# Designing a minibinder against a bacterial DUF3310 protein

A tryptophan on one of the target's helices is the most distinctive residue of this site, which also offers phenylalanines, methionines and charged side chains. The target is a bacterial DUF3310 domain-containing protein, possibly just one domain of it, and the binder is a helical miniprotein of 71 residues. Every structure and outcome here is computed, with nothing measured.

Target sequence: MVNNPPHYKDASGIECIEVTKHMQFCGGNCFKYLYRAGQKGDAVEDLKKAAWYAERAWIMSEVLNKEAMDGVRLVAKHRTGNIAQAMNFLAEDFWGMVEMRIKSEITRLENE

Starting binder: MSDSERLKALFKEADKKGLPLEDVAEEIASNRELAAAFKELFRRVRKSGDGSRPRSSKEVYEELKRRLLSE

Structure prediction before any mutation:
């Protein structure tokens, strides 16, 4: 179970909930775990959850509205590498590439 | 050059050089119009399956790559 509330701010200054409140269930959870990964706890476990929700968002054909898209891209500007790429694909509700970028990050972290 | 032609060029260059997905993904992810075009193609490949079971993201990506490389 994830113990940390999504209300903490990252370097963007934007709370996770300010973005996810505009999103559908699976996409919102995918973003939550992407937002949190590397911030606290076990990043690989968070990314595995994010990948799972990305696949479910794909199955459910979830889409982002403008508010969610804009929020995701603002957060992504303060990230790098696979996480930033995943968020930029997420802003386009491109769940397949979100999943693939997340899995690349898991592989990268497991090979450190 | 159109977004479709840009996508084809990106995949052809990566294929010729044997470059990893990361090189192509970075370019696509950083350009909103290019990402939207790639998503539309991805969606079409996903829907072109026979519907027997959902194809994985990897399967769809590999098929899309194949189509872009073959023209």
């Amino acid at each position: 179970m994830v113990n940390n509330p999504p209300h903490y701010k990252d370097a963007s200054g934007i709370e996770c909930i300010e973005v996810t409140k505009h999103m559908q269930f699976c996409g919102g959870n995918c973003f939550k775990y992407l937002y949190r990964a590397g911030q606290k706890g076990d990043a690989v476990e968070d990314l595995k959850k994010a990948a799972w929700y990305a696949e479910r968002a794909w199955i459910m054909s979830e889409v982002l509205n403008k508010e969610a898209m804009d929020g995701v891209r603002l957060v992504a500007k303060h990230r790098t590498g696979n996480i930033a790429q995943a968020m930029n694909f997420l802003a386009e509700d491109f769940w397949g590439m979100v999943e693939m970028r997340i899995k690349s990050e898991i592989t990268r972290l497991e090979n450190e | 050059m159109s977004d479709s032609e840009r996508l084809k060029a990106l995949f052809k260059e990566a294929d010729k050089k044997g470059l990893p997905l990361e090189d192509v993904a970075e370019e696509i992810a950083s350009n909103r119009e290019l990402a939207a075009a790639f998503k539309e193609l991805f969606r079409r490949v996903r829907k072109s399956g026979d519907g027997s079971r959902p194809r994985s993201s990897k399967e769809v990506y590999e098929e899309l790559k194949r189509r872009l490389l073959s023209e």

That tryptophan is the target's W58. Each round makes substitutions in the binder and compares the variant with the best design so far. They come in pairs, so neither can be judged alone.

## 1. S57M+Y61N

Both positions lie in the binder's fourth helix. S57 rests against the target's G96 and M100 and hydrogen-bonds to its E99, while Y61 leans on that same methionine.

Computed binding goes down sharply, and the variant cannot be placed reliably on the target. Methionine may be too long for the spot, and asparagine offers less nonpolar surface than tyrosine.

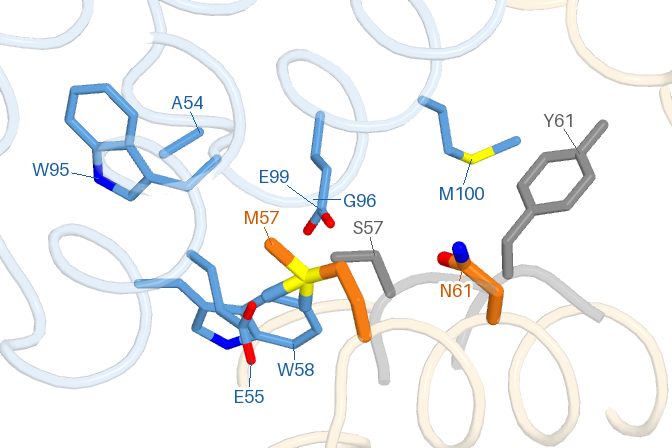
S57M+Y61N near the target's G96, E99 and M100, with old side chains gray, new ones orange and target residues blue. These views use one predicted model apiece and draw its polar contacts as dashes; the text counts only contacts that most of the models share.

## 2. E22Q+K39Q

The binder's loop residue E22 grazes the target's Q85 and R101. K39, in helix 3, forms a salt bridge with target D93, hydrogen-bonds to the backbone of E92 and lies against F94.

The variant ranks worse, with an uncertain binding mode. A neutral glutamine cannot make the lysine's salt bridge, which may explain the loss.

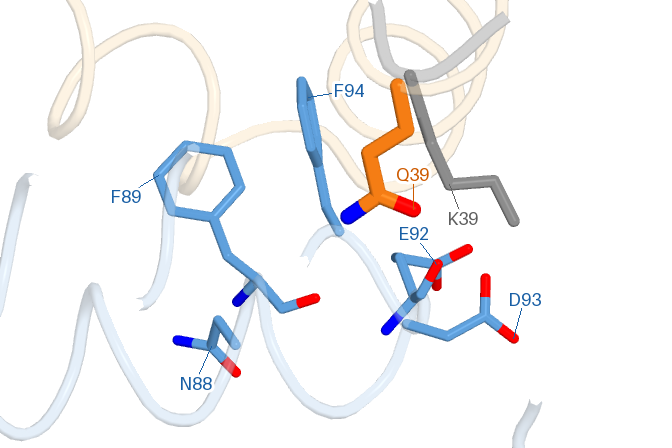
K39Q, overlaid on the earlier pose, by the target's E92, D93 and F94.

## 3. E40R+R55L

E40, in binder helix 3, has no lasting contact with the target, and loop residue R55 only brushes the target's W58.

Predicted affinity decreases steeply, and no dependable pose emerges. Such sparse contacts do not explain the drop.

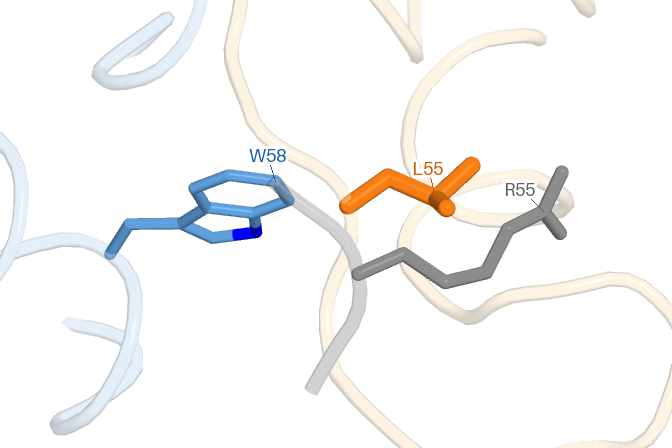
R55L, overlaid on the earlier pose, beside the target's W58.

## 4. A25R+S56E

Both binder residues sit in loops. A25 lightly touches the target's Q85, F89, M97 and R101, and S56 skims its W58.

This pair is predicted to be strongly deleterious, leaving the docking in doubt. An arginine at 25 could crowd its neighbours or repel the target's R101.

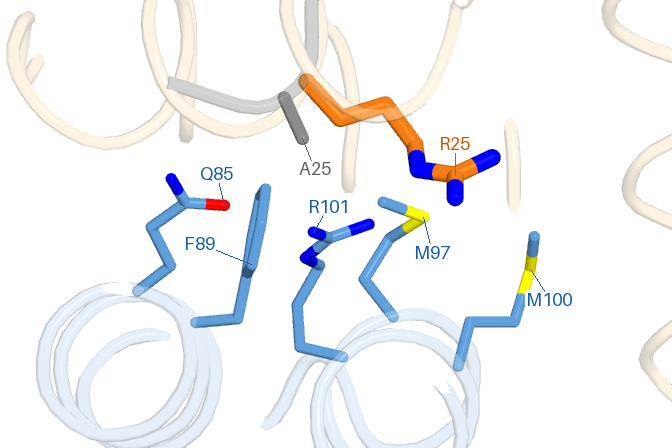
A25R, overlaid on the earlier pose, among the target's Q85, F89, M97 and R101.

## 5. F38N+K39R

In binder helix 3, F38 nestles against the target's F94 and M97, while K39 pairs with its D93 and the backbone of E92.

The variant scores far below the best design so far and finds no convincing placement. Asparagine is a poor match for a hydrophobic patch, and arginine, although still positive, may not reproduce lysine's geometry.

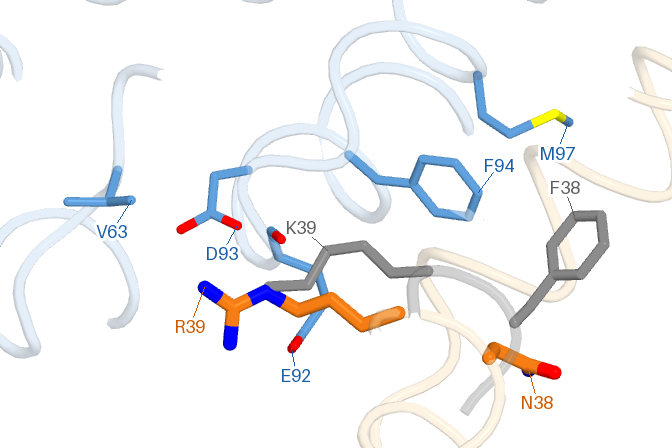
F38N+K39R, overlaid on the earlier pose, near the target's E92, D93, F94 and M97.

## 6. A25E+V60P

The binder's A25 sits at the fringe of the target's F89, M97 and R101. V60, in helix 4, makes glancing contact with target W58.

Computed binding falls a long way, and the pose is unreliable. Proline lacks the backbone NH that a helix uses for hydrogen bonding, so it may distort helix 4. Glutamate may also be too large at 25.

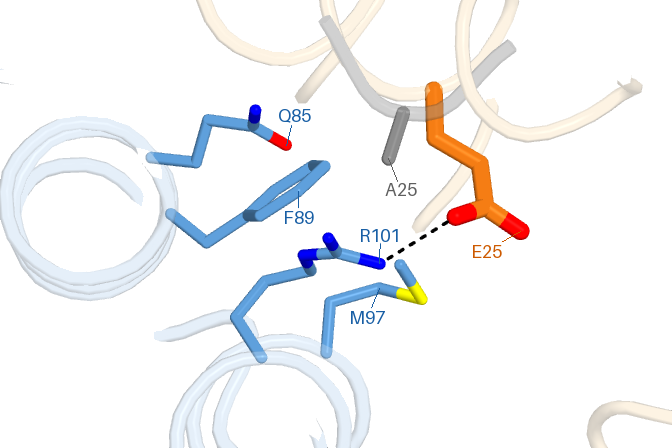
A25E among the target's Q85, F89, M97 and R101.

## 7. E26L+A29Y

In binder helix 2, E26 just reaches the target's Q85, and A29 sits against its F89.

The design ranks much worse, without a trustworthy complex. Where an alanine already meets the target's ring, a tyrosine may not fit.

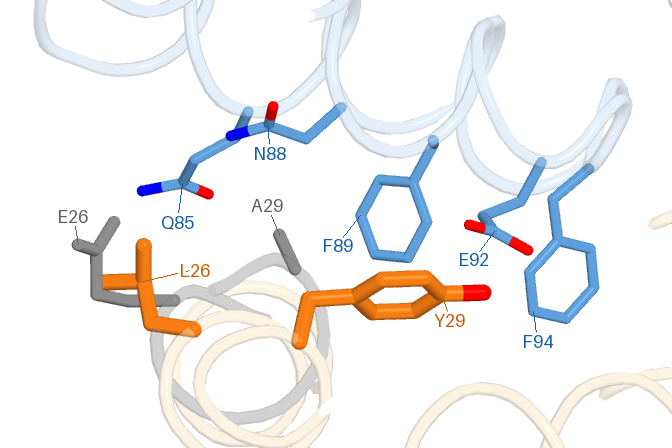
E26L+A29Y near the target's Q85, N88 and F89.

## 8. A25G+V60G

These substitutions remove binder side chains that make only light contact, A25 around the target's F89 and R101 and V60 at its W58.

Predicted affinity decreases, and the binder's position becomes uncertain. Glycine's flexibility could loosen both the loop and helix 4.

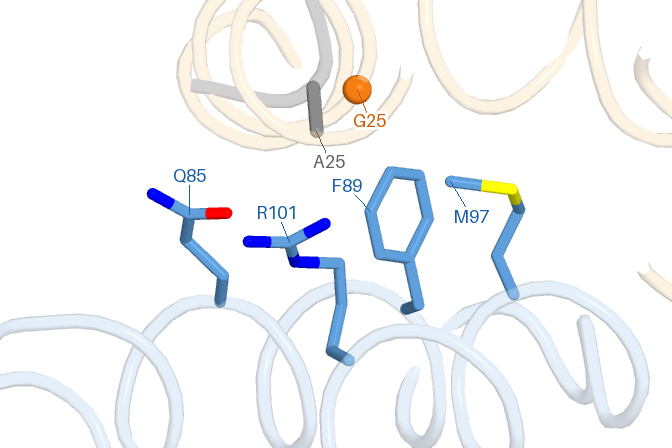
A25G, overlaid on the earlier pose, near the target's Q85, F89, M97 and R101.

## 9. A29W+S56Y

The binder's A29 contacts the target's F89, and its loop residue S56 lies at the edge of target W58. Both become aromatic.

The result scores well below the starting design, again with no credible pose. Tryptophan, like tyrosine before it, is probably too bulky at 29.

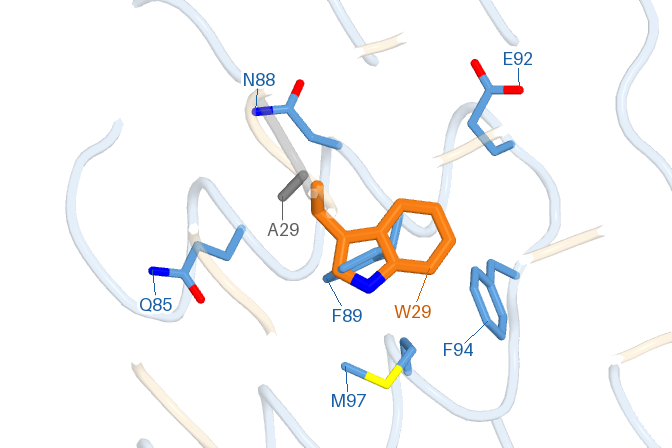
A29W, overlaid on the earlier pose, by the target's Q85, N88 and F89.

## 10. F38Y+K39M

The binder's F38, against target F94 and M97, gains a hydroxyl. Its K39, bridged to target D93, loses its charge.

The substitutions are predicted to be highly deleterious, and the arrangement of the chains is unresolved. Methionine mimics lysine's hydrocarbon stem but not its charged tip, and the hydroxyl may be awkward to bury.

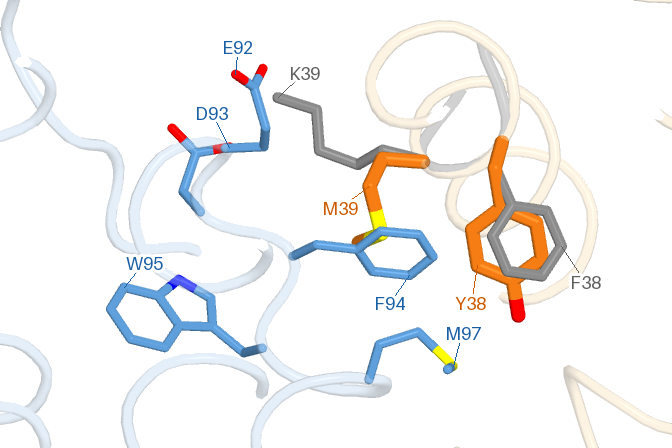
F38Y+K39M, overlaid on the earlier pose, near the target's E92, D93, F94 and M97.

## 11. A36R+R43E

Both positions are in binder helix 3. A36 is in faint contact with the target's E92, and R43 has no consistent partner on the target.

Computed binding goes up markedly, and this becomes the best design so far. R36 forms a salt bridge with target E92, and E43 hydrogen-bonds to target W58. The binder's A35 also comes to rest on target F89. Both new side chains plausibly help by reaching complementary polar groups.

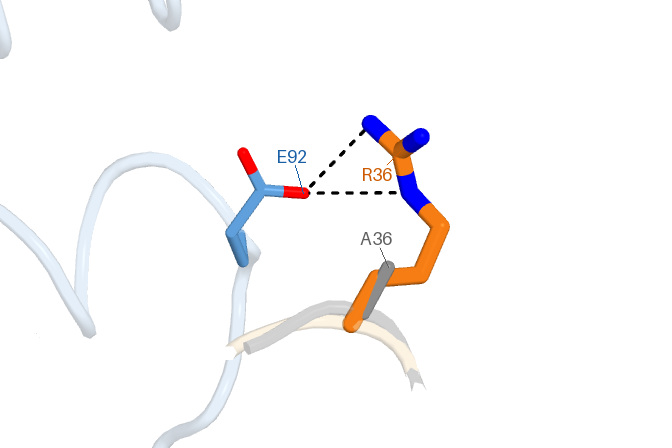
A36R beside the target's E92.

## 12. A35I+S57A

A35, in binder helix 3, touches the target's F89. S57, in helix 4, now lies against target W58 and G96 and hydrogen-bonds to E99.

The variant ranks better, and both substitutions are kept. I35 spreads across the target's N88, F89 and E92. A57 gives up the hydrogen bond but contacts target W58, G96 and M100. The added nonpolar packing seems to outweigh that loss, even though the binder's R32 also loses its salt bridge to target E92 and R36 nears the like-charged target R73.

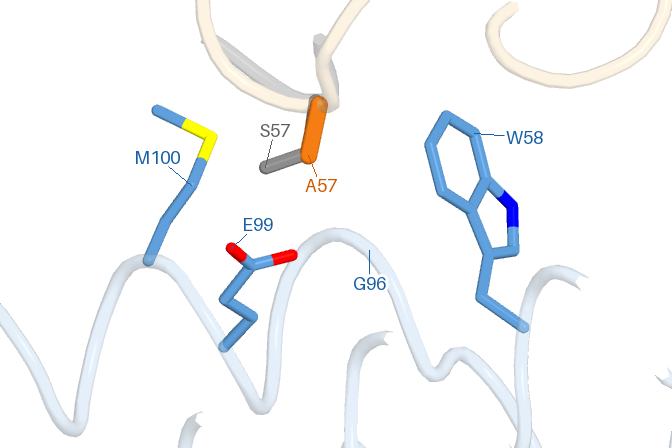
S57A among the target's W58, G96, E99 and M100.

## 13. E22D+A25P

In the binder loop before helix 2, E22 loosely contacts the target's N82, Q85, R101 and S104, while A25 now rests on R101.

Predicted affinity increases, and the pair is carried forward. D22 meets target M100 and makes a backbone hydrogen bond with R101, whereas P25 has no persistent contact. Nearby, binder D23 gains a salt bridge to target R101, V24 settles on F89 and E26 hydrogen-bonds to Q85, though binder I28 leaves F89. Proline may stiffen the loop in a shape that presents its neighbours well, which the arginine, glutamate and glycine tried there would be less able to do.

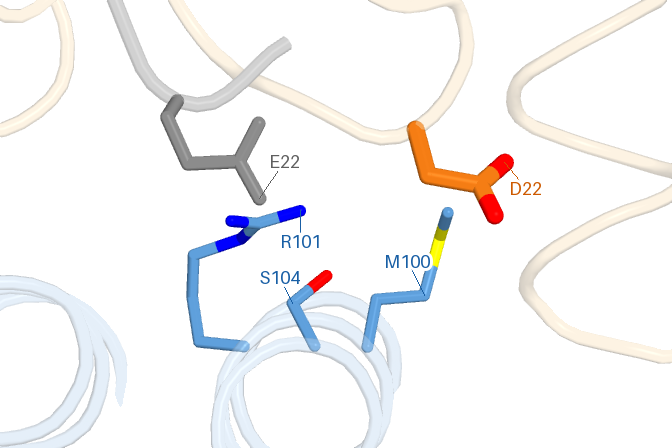
E22D near the target's M100, R101 and S104, with the old binder overlaid on the new pose.

## 14. R36T+R46W

In binder helix 3, R36 is salt-bridged to the target's E92 while close to its R73, and R46 lies along target W58.

The variant scores below the best design so far. T36 hardly reaches target E92, and W46 simply keeps the contact with W58. Binder D23 also loses its bridge to target R101. The missing charge pairs are a likely cause.

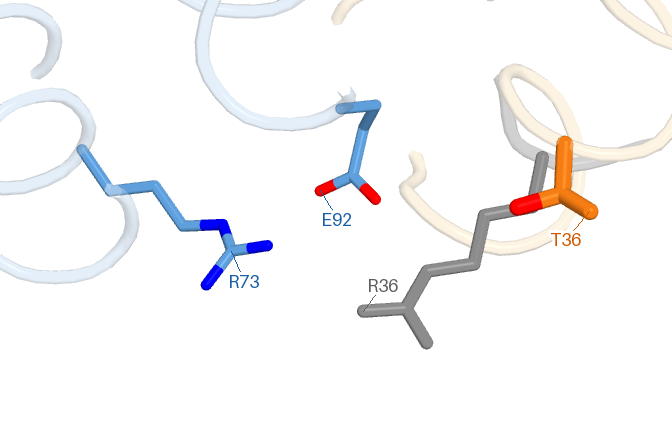
R36T near the target's R73 and E92.

## 15. F38V+A57G

The binder's F38 now spans the target's F89, F94 and M97, and its A57 fits against target W58, G96 and M100.

Computed binding goes down substantially. V38 retains only target F94, and G57 trades its packing for a backbone hydrogen bond to target E99. The binder's loop contacts around target R101 also rearrange. Both substitutions remove nonpolar surface, probably leaving gaps.

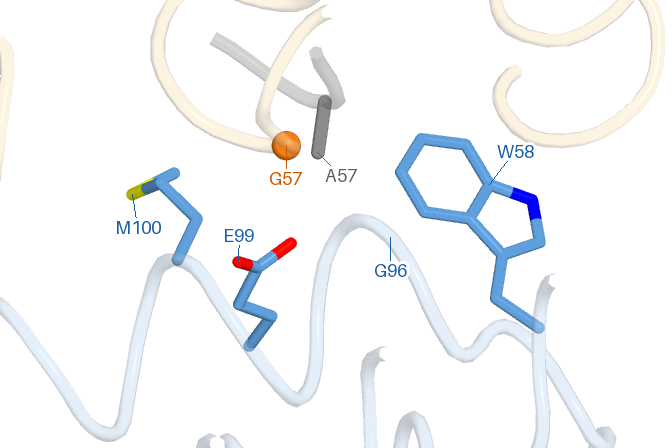
A57G among the target's W58, G96, E99 and M100.

## 16. D22E+V24A

In the binder's loop, D22 contacts target M100 and makes a backbone hydrogen bond with R101, while V24 leans on target F89.

This pair is predicted to be deleterious. E22 preserves the aspartate's contacts, but A24 only skims target F89, M97 and R101. Binder E26 loses its hydrogen bond to target Q85, and binder A57 and K58 part from target M100. The smaller side chain at 24 is the likelier cause, though it is not tested alone.

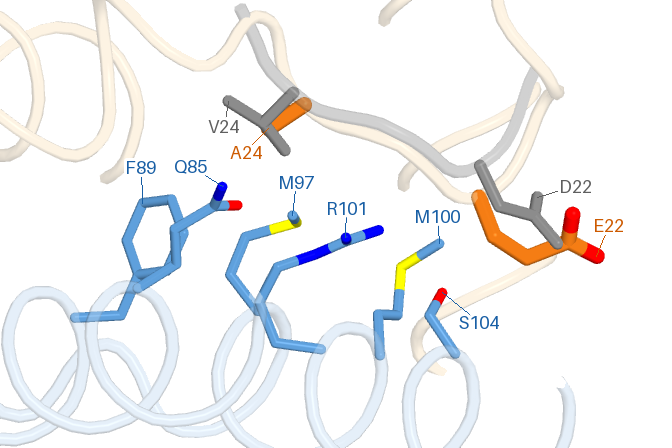
D22E+V24A near the target's F89, M97, M100 and R101.

## 17. E26N+K39Y

E26, in binder helix 2, hydrogen-bonds to the target's Q85. K39 still engages target D93, F94 and the backbone of E92.

Predicted affinity decreases greatly. N26 scarcely reaches target Q85, and Y39 keeps the F94 contact but neither polar interaction. As with the other replacements at 39, lysine's slender stem and charged tip seem hard to imitate.

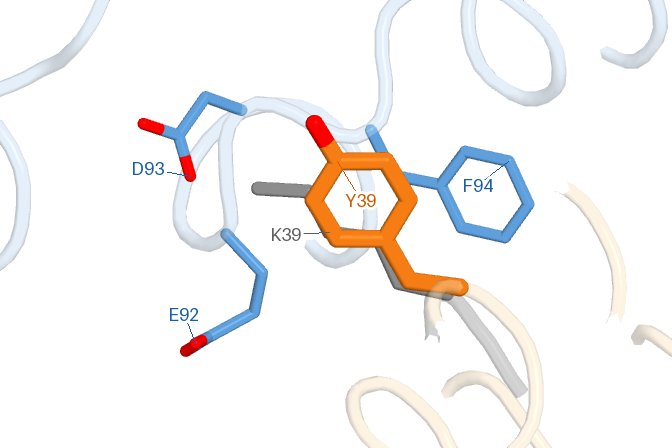
K39Y by the target's E92, D93 and F94.

## 18. F38K+S56R

The binder's F38 covers target F89, F94 and M97, and its loop residue S56 grazes target W58.

The variant ranks far worse. K38 still touches target F94 and M97 but loses F89, and R56 approaches the target's K103. A charge in a hydrophobic patch and repulsion between positive side chains could both contribute.

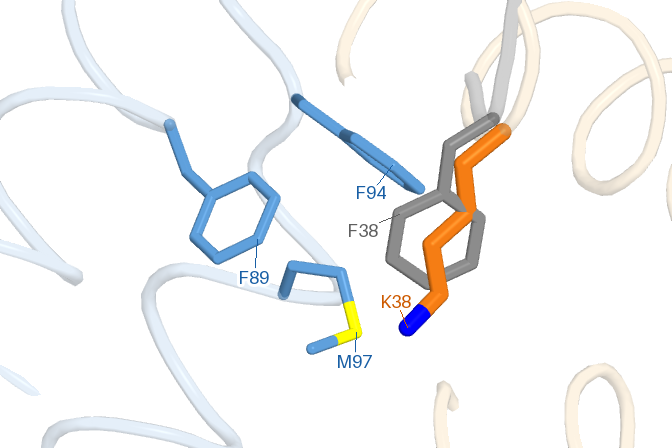
F38K against the target's F89, F94 and M97.

## What this target wants

The best design overall comes from round 13 and carries E22D+A25P+A35I+A36R+R43E+S57A. It ranks far better than the start, and its interface is predicted with confidence.

Final binder: MSDSERLKALFKEADKKGLPLDDVPEEIASNRELIRAFKELFERVRKSGDGSRPRSAKEVYEELKRRLLSE

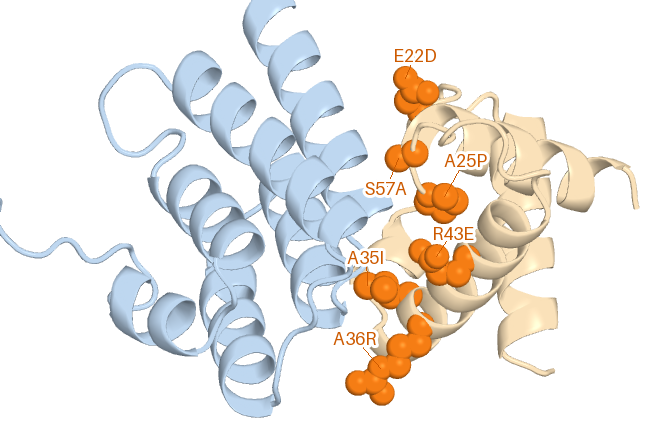
The final complex, with the target pale blue, the binder pale orange and side chains that differ from the start as orange spheres.

The predictions favor nonpolar cover over the target's F89, F94 and M97, supplied by the binder's V24, I35 and especially F38, whose every replacement comes in a lower-ranking pair. Binder F42 and R46 lie against target W58, and Y61 against target M97 and M100. Alanine appears to be the best fit among the residues tried at binder positions 29 and 57.

Around this core, the predictions favor matched polar groups: binder K39 for target D93 and the E92 backbone, R36 for target E92, D23 for target R101 and E26 for target Q85. Binder D22 and P25 seem to suit the loop. E43 is retained, although its hydrogen bond is not among the final contacts.

Within the limits of paired substitutions, the predictions argue against replacing the binder's F38 or K39, putting aromatics at 29, enlarging S56, shrinking V24, or placing proline or glycine in helix 4.